A binder for this site on a MurR/RpiR family transcriptional regulator from Pseudomonadota faces a mixed chemical problem. The surface combines small hydrophobic patches, positively charged side chains and a loop with exposed backbone, and any polar group the binder covers needs a partner to replace the water it loses.

Target sequence: MPTKRSGPAATIPKNYEGIVNLITREYPNLSTGFQQIARFLTQNPNVVALESINAVAAKCQTHPSSLVRFAQNLGYSGFKQLQSVFQTRLATAAPRISRAHQRSRK

The starting design is a 72-residue minibinder: PNFRFAGMSQAEIEADIDEMVAEYRAAGLTSEADIRRGAEIYVYRMAGPASPEELRAGVEYFVREFRRRLAQ

The two are predicted to dock like this:
Amino acid sequence: MPTKRSGPAATIPKNYEGIVNLITREYPNLSTGFQQIARFLTQNPNVVALESINAVAAKCQTHPSSLVRFAQNLGYSGFKQLQSVFQTRLATAAPRISRAHQRSRK
Amino acid sequence: PNFRFAGMSQAEIEADIDEMVAEYRAAGLTSEADIRRGAEIYVYRMAGPASPEELRAGVEYFVREFRRRLAQ
């Protein structure tokens, strides 16, 4: 019995560092197709953050449905939600303006 | 709506449903199973402390609204 009774959403990462760590830990347990997606997403974070699901799917040589199912497998409701987490990298990395996610130190 | 998501307005919830509908339609994910899985993930993530009955009601609300928008 899992000790986390609030469901999968309570444990999903909300920032880029967290999602990369999750993908890295889950990588050995992913199917070959999901491993291909995982490598693409971690190696191309700006593409993931900025481009449409169709463009990302084409560049990853997969189908848009596989990207949505990949996101669901990690606990996100769809690719847009996963993409929003990658977008936090753009808001936080370059200007350091967003120790904001680290604001959870309240 | 019968279900209250922690910290979100009704308008924000509806915008998220519309966005997911557009995404799933574009990706070809229109089956009941795909929709329900997405709804469960969304609702369980967005709900604050909630009873099992409240969570189920939220999922059924989300699925109903999702399907209604897909049909339009």

All structures and binding outcomes here are computed predictions, and none has been measured. Each mutant is made from the current lead, initially the starting design. Edited residues belong to the binder, and the residues they touch belong to the target.

## Mutant 1: Tyr44Asn

Tyr44, on the binder's second helix, only grazes the target's Ala9. The Tyr44Asn mutant is predicted to bind about as well as the current lead, which stays. Asn44 has no lasting contact, so the ring seems to add little in this setting.

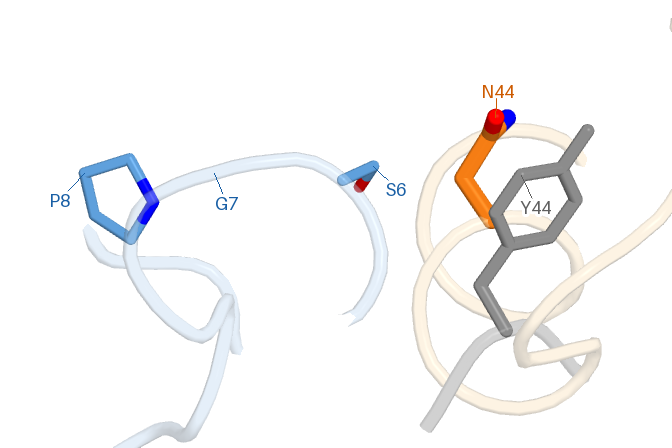
Tyr44Asn near Ser6, Gly7 and Pro8, with the old side chain gray, the new one orange and target residues blue. Dashes in these pictures mark polar contacts in a single prediction; the discussion ignores those that don't recur across predictions.

## Mutant 2: Met20Pro

Met20, on the first helix, rests against the target's Ser77. Met20Pro yields a binder expected to grip far less firmly. No reliable binding arrangement emerges, probably because proline both removes the long side chain and disrupts the helix.

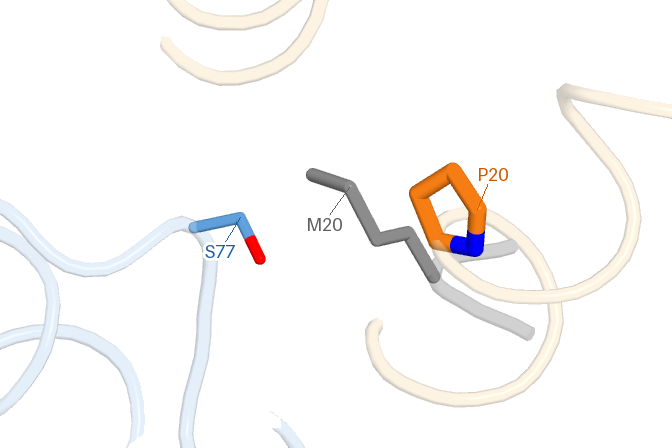
Met20Pro beside the target's Ser77.

## Mutant 3: Met20Gln/Ala27Phe

Met20 covers Ser77, while Ala27, further along the same helix, sits against Pro64. With Met20Gln/Ala27Phe, predicted binding is much worse. The binder finds no dependable placement. Added polarity at 20 or bulk at 27 could be responsible.

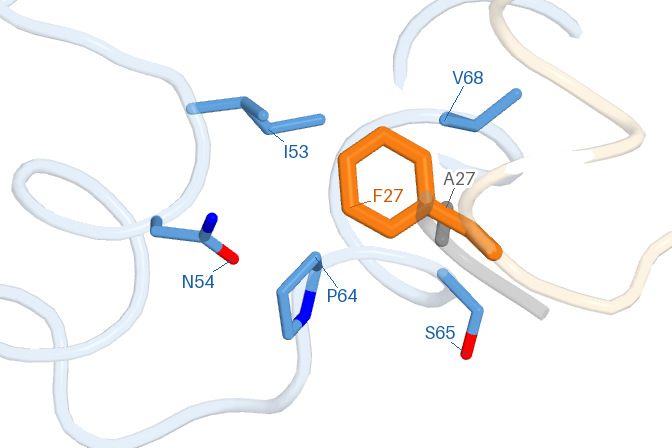
Ala27Phe near the target's Ile53, Pro64, Ser65 and Val68.

## Mutant 4: Tyr24Val

Tyr24, on the first helix, lies against Val68 and hydrogen bonds to Gln72 and the Ser77 backbone. In the Tyr24Val mutant, the modelled hold is far weaker. Its placement is uncertain, plausibly because valine has neither tyrosine's reach nor its hydroxyl.

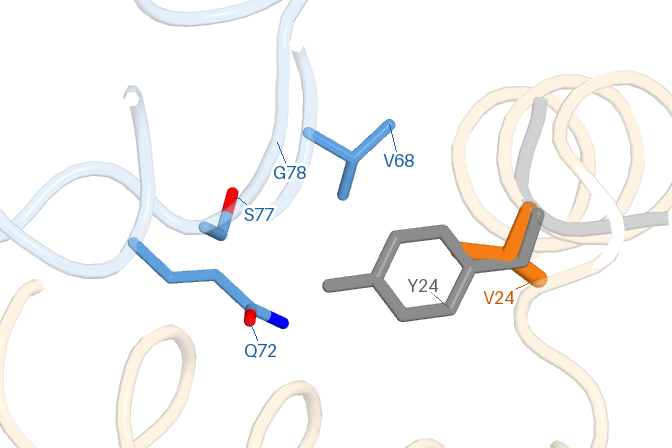
Tyr24Val laid onto the earlier pose, with the target's Val68, Gln72 and Ser77.

## Mutant 5: Glu23Gln

Neighbouring Glu23 nestles against Val68, Gly78, Phe79 and Lys80, hydrogen bonding to the backbone of the latter two. Glu23Gln pushes predicted binding sharply downward, leaving no credible arrangement. Glutamine has nearly the same shape, so the charge probably matters: a carboxylate suits the free backbone NH groups where a target helix begins.

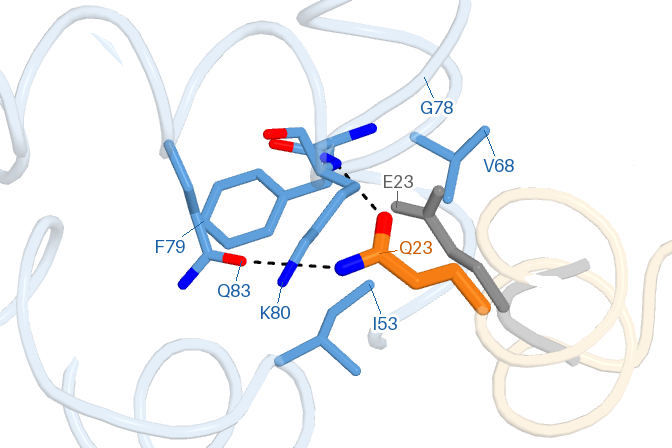
Glu23Gln by the target's Gly78, Phe79 and Lys80.

## Mutant 6: Tyr24His

Tyr24His replaces the ring that links Val68, Gln72 and Ser77. The computed bond with the target is weaker than in the current lead, and the placement is again unsure. The loss is milder than with valine, suggesting that a polar ring helps but lacks tyrosine's length.

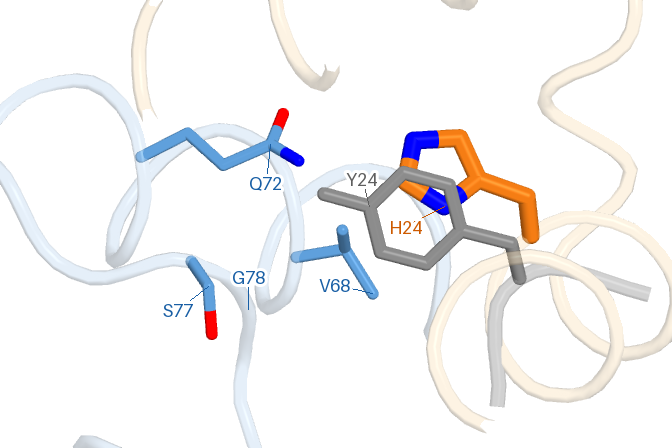
Tyr24His among the target's Val68, Gln72 and Ser77.

## Mutant 7: Ile41Asn/Arg45Thr

On the second helix, Ile41 leans on Gln72, Tyr76 and Ser77, and Arg45 on Ile12. The Ile41Asn/Arg45Thr mutant is predicted to be the stronger binder and becomes the current lead.

Asn41 hydrogen bonds to the backbone of Gln72 and Tyr76 while fitting against Gly75, Tyr76 and Ser77. Thr45 keeps the Ile12 contact, and the binder's Ala27 now also touches Ser65. Pairing exposed backbone with an amide is an appealing explanation, though the two edits are not tested separately.

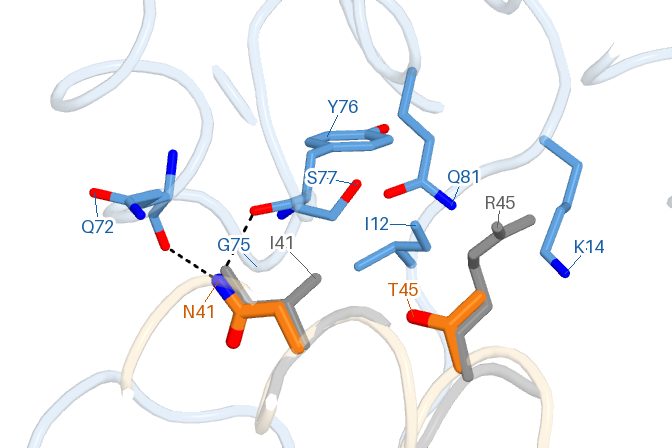
Ile41Asn/Arg45Thr with the old binder laid onto the new pose, near the target's Ile12, Gln72, Gly75 and Tyr76.

## Mutant 8: Ala6Met

Ala6 lies in a binder loop with no persistent target contact. Ala6Met gives a much looser predicted grip and no trustworthy placement. The contacts do not explain this.

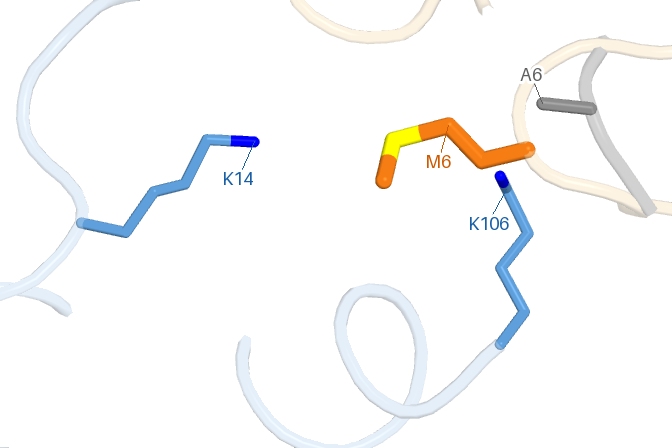
Ala6Met laid onto the earlier pose, with the target's Lys14 and Lys106.

## Mutant 9: Asp34Asn/Glu40Lys

Asp34, on the second helix, forms a salt bridge with Arg69, and its backbone hydrogen bonds to Gln72. Glu40, on the same helix, has no regular partner. With Asp34Asn/Glu40Lys, the binder is expected to bind far worse. No convincing arrangement appears. Losing the salt bridge and turning more positive beside a basic surface could both contribute.

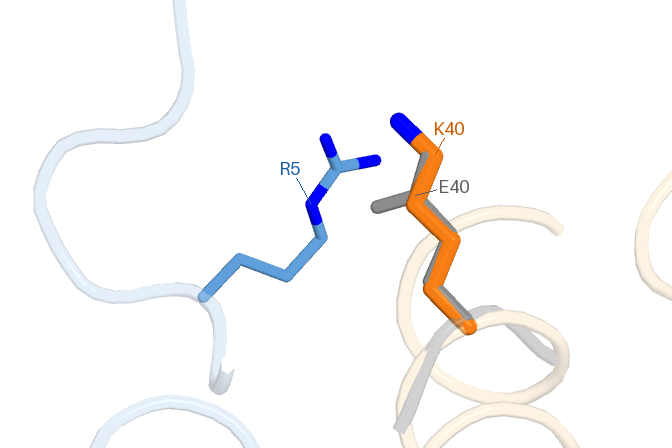
Glu40Lys laid onto the earlier pose, near the target's Arg5.

## Mutant 10: Asn41Asp

Asn41 hydrogen bonds to the backbone of Gln72 and Tyr76. In the Asn41Asp mutant, the computed hold is much weaker, with no clear placement. Aspartate cannot donate hydrogen bonds and would probably face backbone carbonyl oxygens with a negative charge, a penalty that the original isoleucine avoids.

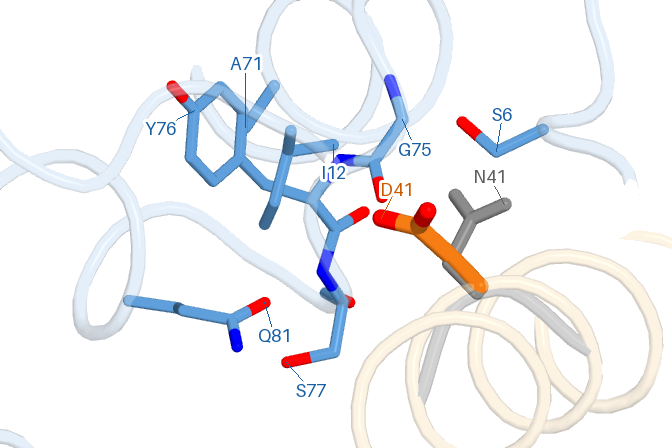
Asn41Asp laid onto the earlier pose, by the target's Gly75, Tyr76 and Ser77.

## Mutant 11: Met46Lys

Met46, on the second helix, just brushes the target's Arg103. Met46Lys pushes predicted binding strongly upward, and this mutant becomes the current lead. Lys46 has no stable target contact, the binder shifts position, and its Ala27 lets go of Ser65. The benefit may be indirect, since the contacts do not account for it.

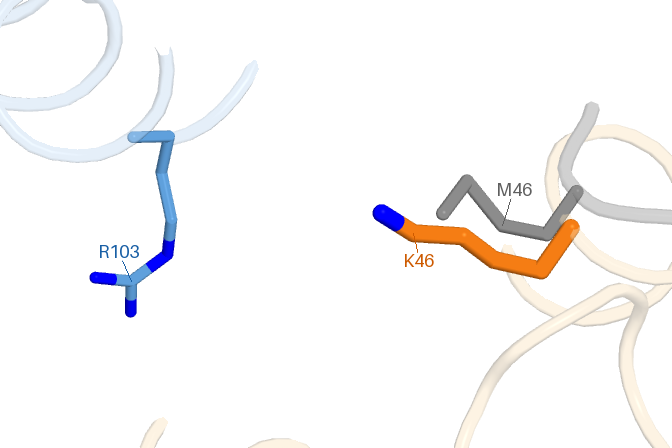
Met46Lys near the target's Arg103.

## Mutant 12: Met20Thr/Asn41Phe

Met20 rests on Ser77, and Asn41 pairs with the backbone of Gln72 and Tyr76. With Met20Thr/Asn41Phe, the modelled bond is far weaker than in the current lead. No reliable arrangement is found. Threonine may be too short, or phenylalanine may crowd the backbone it cannot hydrogen bond to.

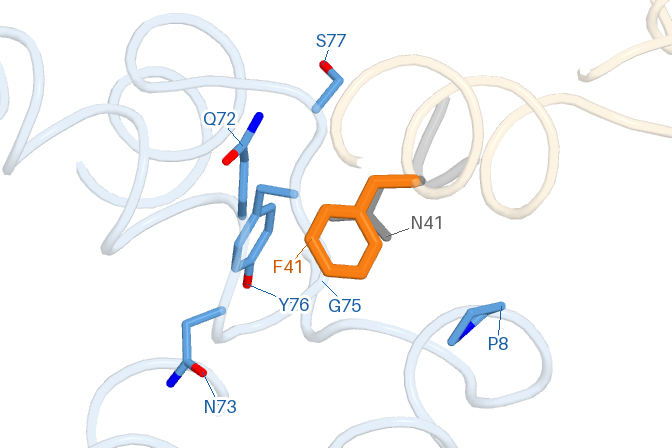
Asn41Phe laid onto the earlier pose, near the target's Gln72, Gly75 and Tyr76.

## Mutant 13: Ala27Lys

Ala27 sets its methyl group against Pro64. Versus the current lead, Ala27Lys is predicted to be much the weaker binder, and its placement is doubtful. A long, charged side chain probably fits poorly in this close, nonpolar spot.

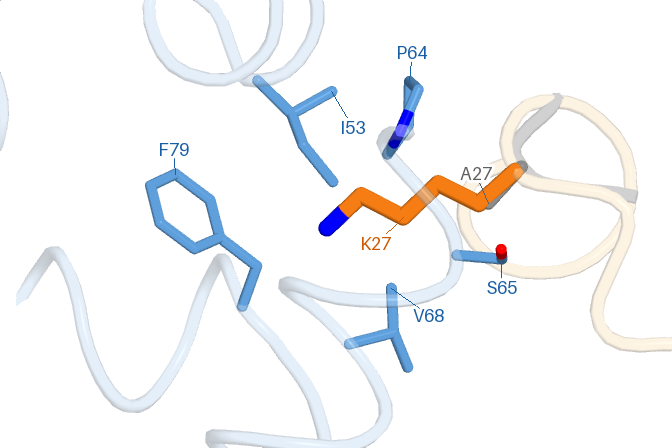
Ala27Lys laid onto the earlier pose, by the target's Ile53, Pro64 and Val68.

## Mutant 14: Ala27Tyr/Leu29His

Ala27 touches Pro64, and Leu29, in the loop between the first two helices, covers Ser65 and Val68. Ala27Tyr/Leu29His yields a binder expected to grip far less firmly.

Tyr27 reaches Ile53 as well as Pro64. His29 lies against Val68, Arg69 and Gln72, hydrogen bonding to Gln72. However, the binder's Tyr24 loses its contact with Val68, so the new rings may be unsettling a better fit.

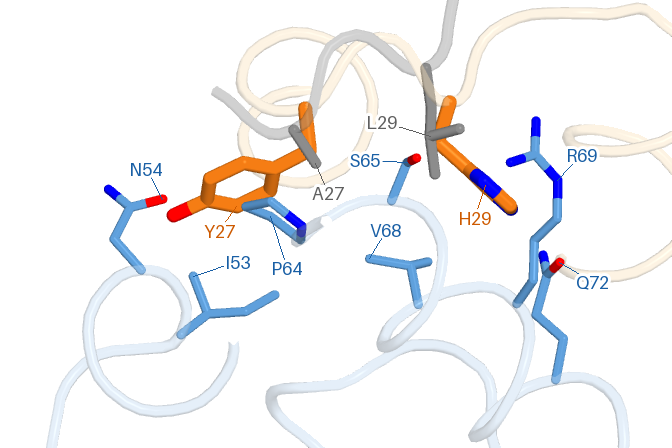
Ala27Tyr/Leu29His with the target's Ile53, Pro64, Val68, Arg69 and Gln72.

## Mutant 15: Glu40Ile/Tyr44Val

Glu40 has no consistent contact, while Tyr44 now rests on the target's Pro8. With Glu40Ile/Tyr44Val, predicted binding is far worse and no dependable placement emerges. Both new side chains branch near the backbone, which may strain the helix, and a negative charge is lost too.

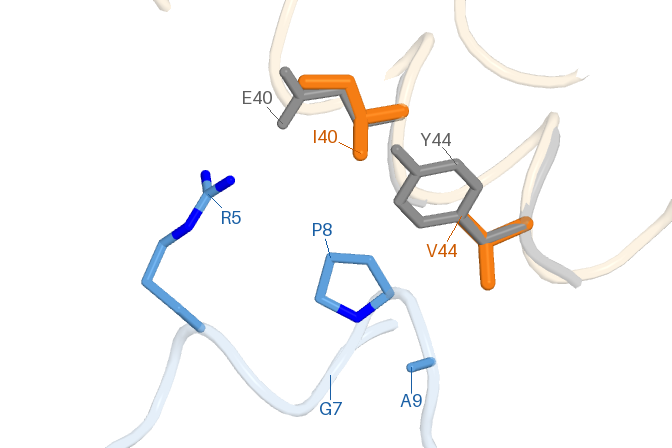
Glu40Ile/Tyr44Val laid onto the earlier pose, near the target's Arg5, Pro8 and Ala9.

## Mutant 16: Leu29Arg/Glu40Trp

Leu29 covers Ser65 and Val68, and Glu40 remains unpartnered. In the Leu29Arg/Glu40Trp mutant, the computed hold is much weaker, with no credible arrangement. Arginine would bring positive charge near the target's Arg69. Every mutant that replaces Glu40 also fares badly, but always alongside another edit, so its role stays unresolved.

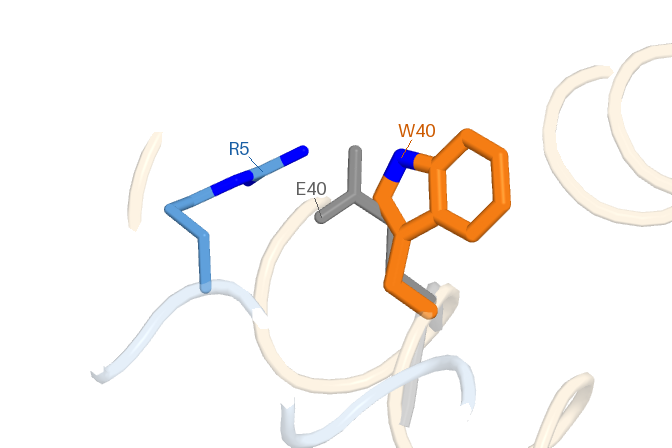
Glu40Trp laid onto the earlier pose, near the target's Arg5.

## Mutant 17: Tyr44Asn

Tyr44Asn returns in a changed background, where Tyr44 sits on Pro8. This time it pushes predicted binding upward, and the mutant becomes the current lead. Asn44 only skims Ala9, so the contacts offer no clear reason. As the same edit was neutral earlier, its value apparently depends on the intervening edits or the shifted pose.

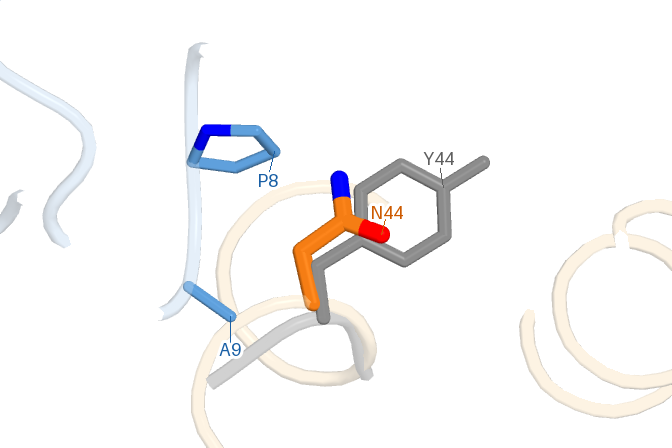
Tyr44Asn beside the target's Pro8 and Ala9.

## Mutant 18: Glu23Asp

Glu23 lies against Gly78 and hydrogen bonds to the backbone of Phe79 and Lys80. With Glu23Asp, the predicted bond is weaker than in the current lead, which stays. Asp23 touches Phe79 and keeps the hydrogen bond to Lys80, but loses the one to Phe79. Together with the glutamine result, this suggests that both charge and reach count.

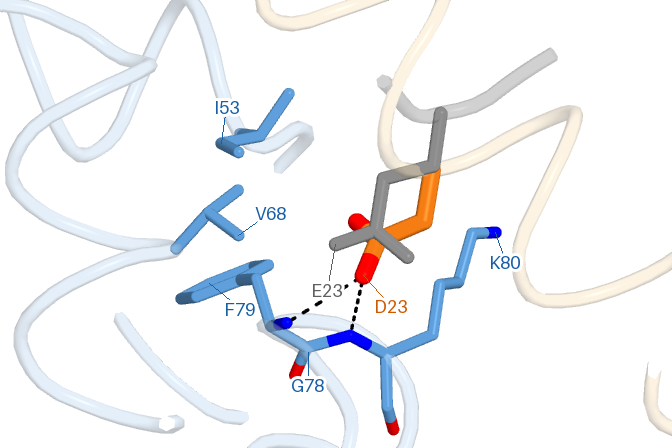
Glu23Asp by the target's Gly78, Phe79 and Lys80.

## What this target wants

The best design carries Ile41Asn/Tyr44Asn/Arg45Thr/Met46Lys. It is predicted to bind far better than the starting design, with a confidently modelled interface.

Final sequence: PNFRFAGMSQAEIEADIDEMVAEYRAAGLTSEADIRRGAENYVNTKAGPASPEELRAGVEYFVREFRRRLAQ

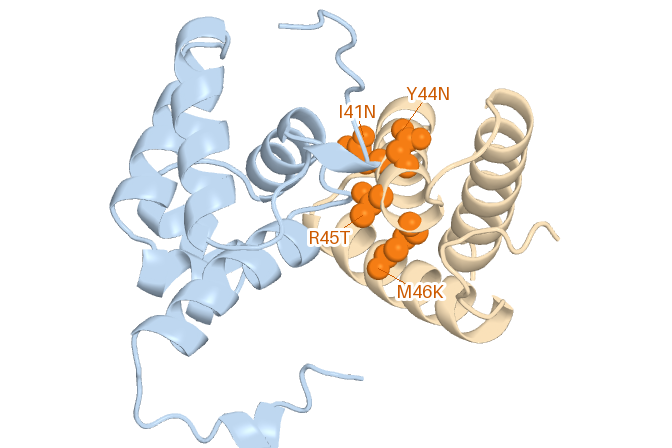
The final complex, with the target pale blue, the binder pale orange and side chains that differ from the start as orange spheres.

The predictions favor a binder that satisfies the target's backbone from Gln72 to Lys80. That means a full-length carboxylate at binder position 23, a tyrosine at 24 spanning Val68, Gln72 and Ser77, and a neutral residue at 41, where asparagine supplies hydrogen bonds.

Around these, the favored design keeps a small Ala27 against Pro64, hydrophobic Leu29 over Ser65 and Val68, and Met20 on Ser77. The binder's Glu19 and Asp34 form salt bridges with the target's Lys80 and Arg69, though neither is tested alone. At the edge, the predictions prefer Lys46 and, in that background, Asn44, for reasons the contacts leave open.

They disfavor shortening or neutralizing Glu23, shrinking Tyr24, enlarging Ala27, placing an acid at 41 and putting proline at 20. Positions without a steady contact also deserve care, since the edit at Ala6 is predicted to cost a great deal.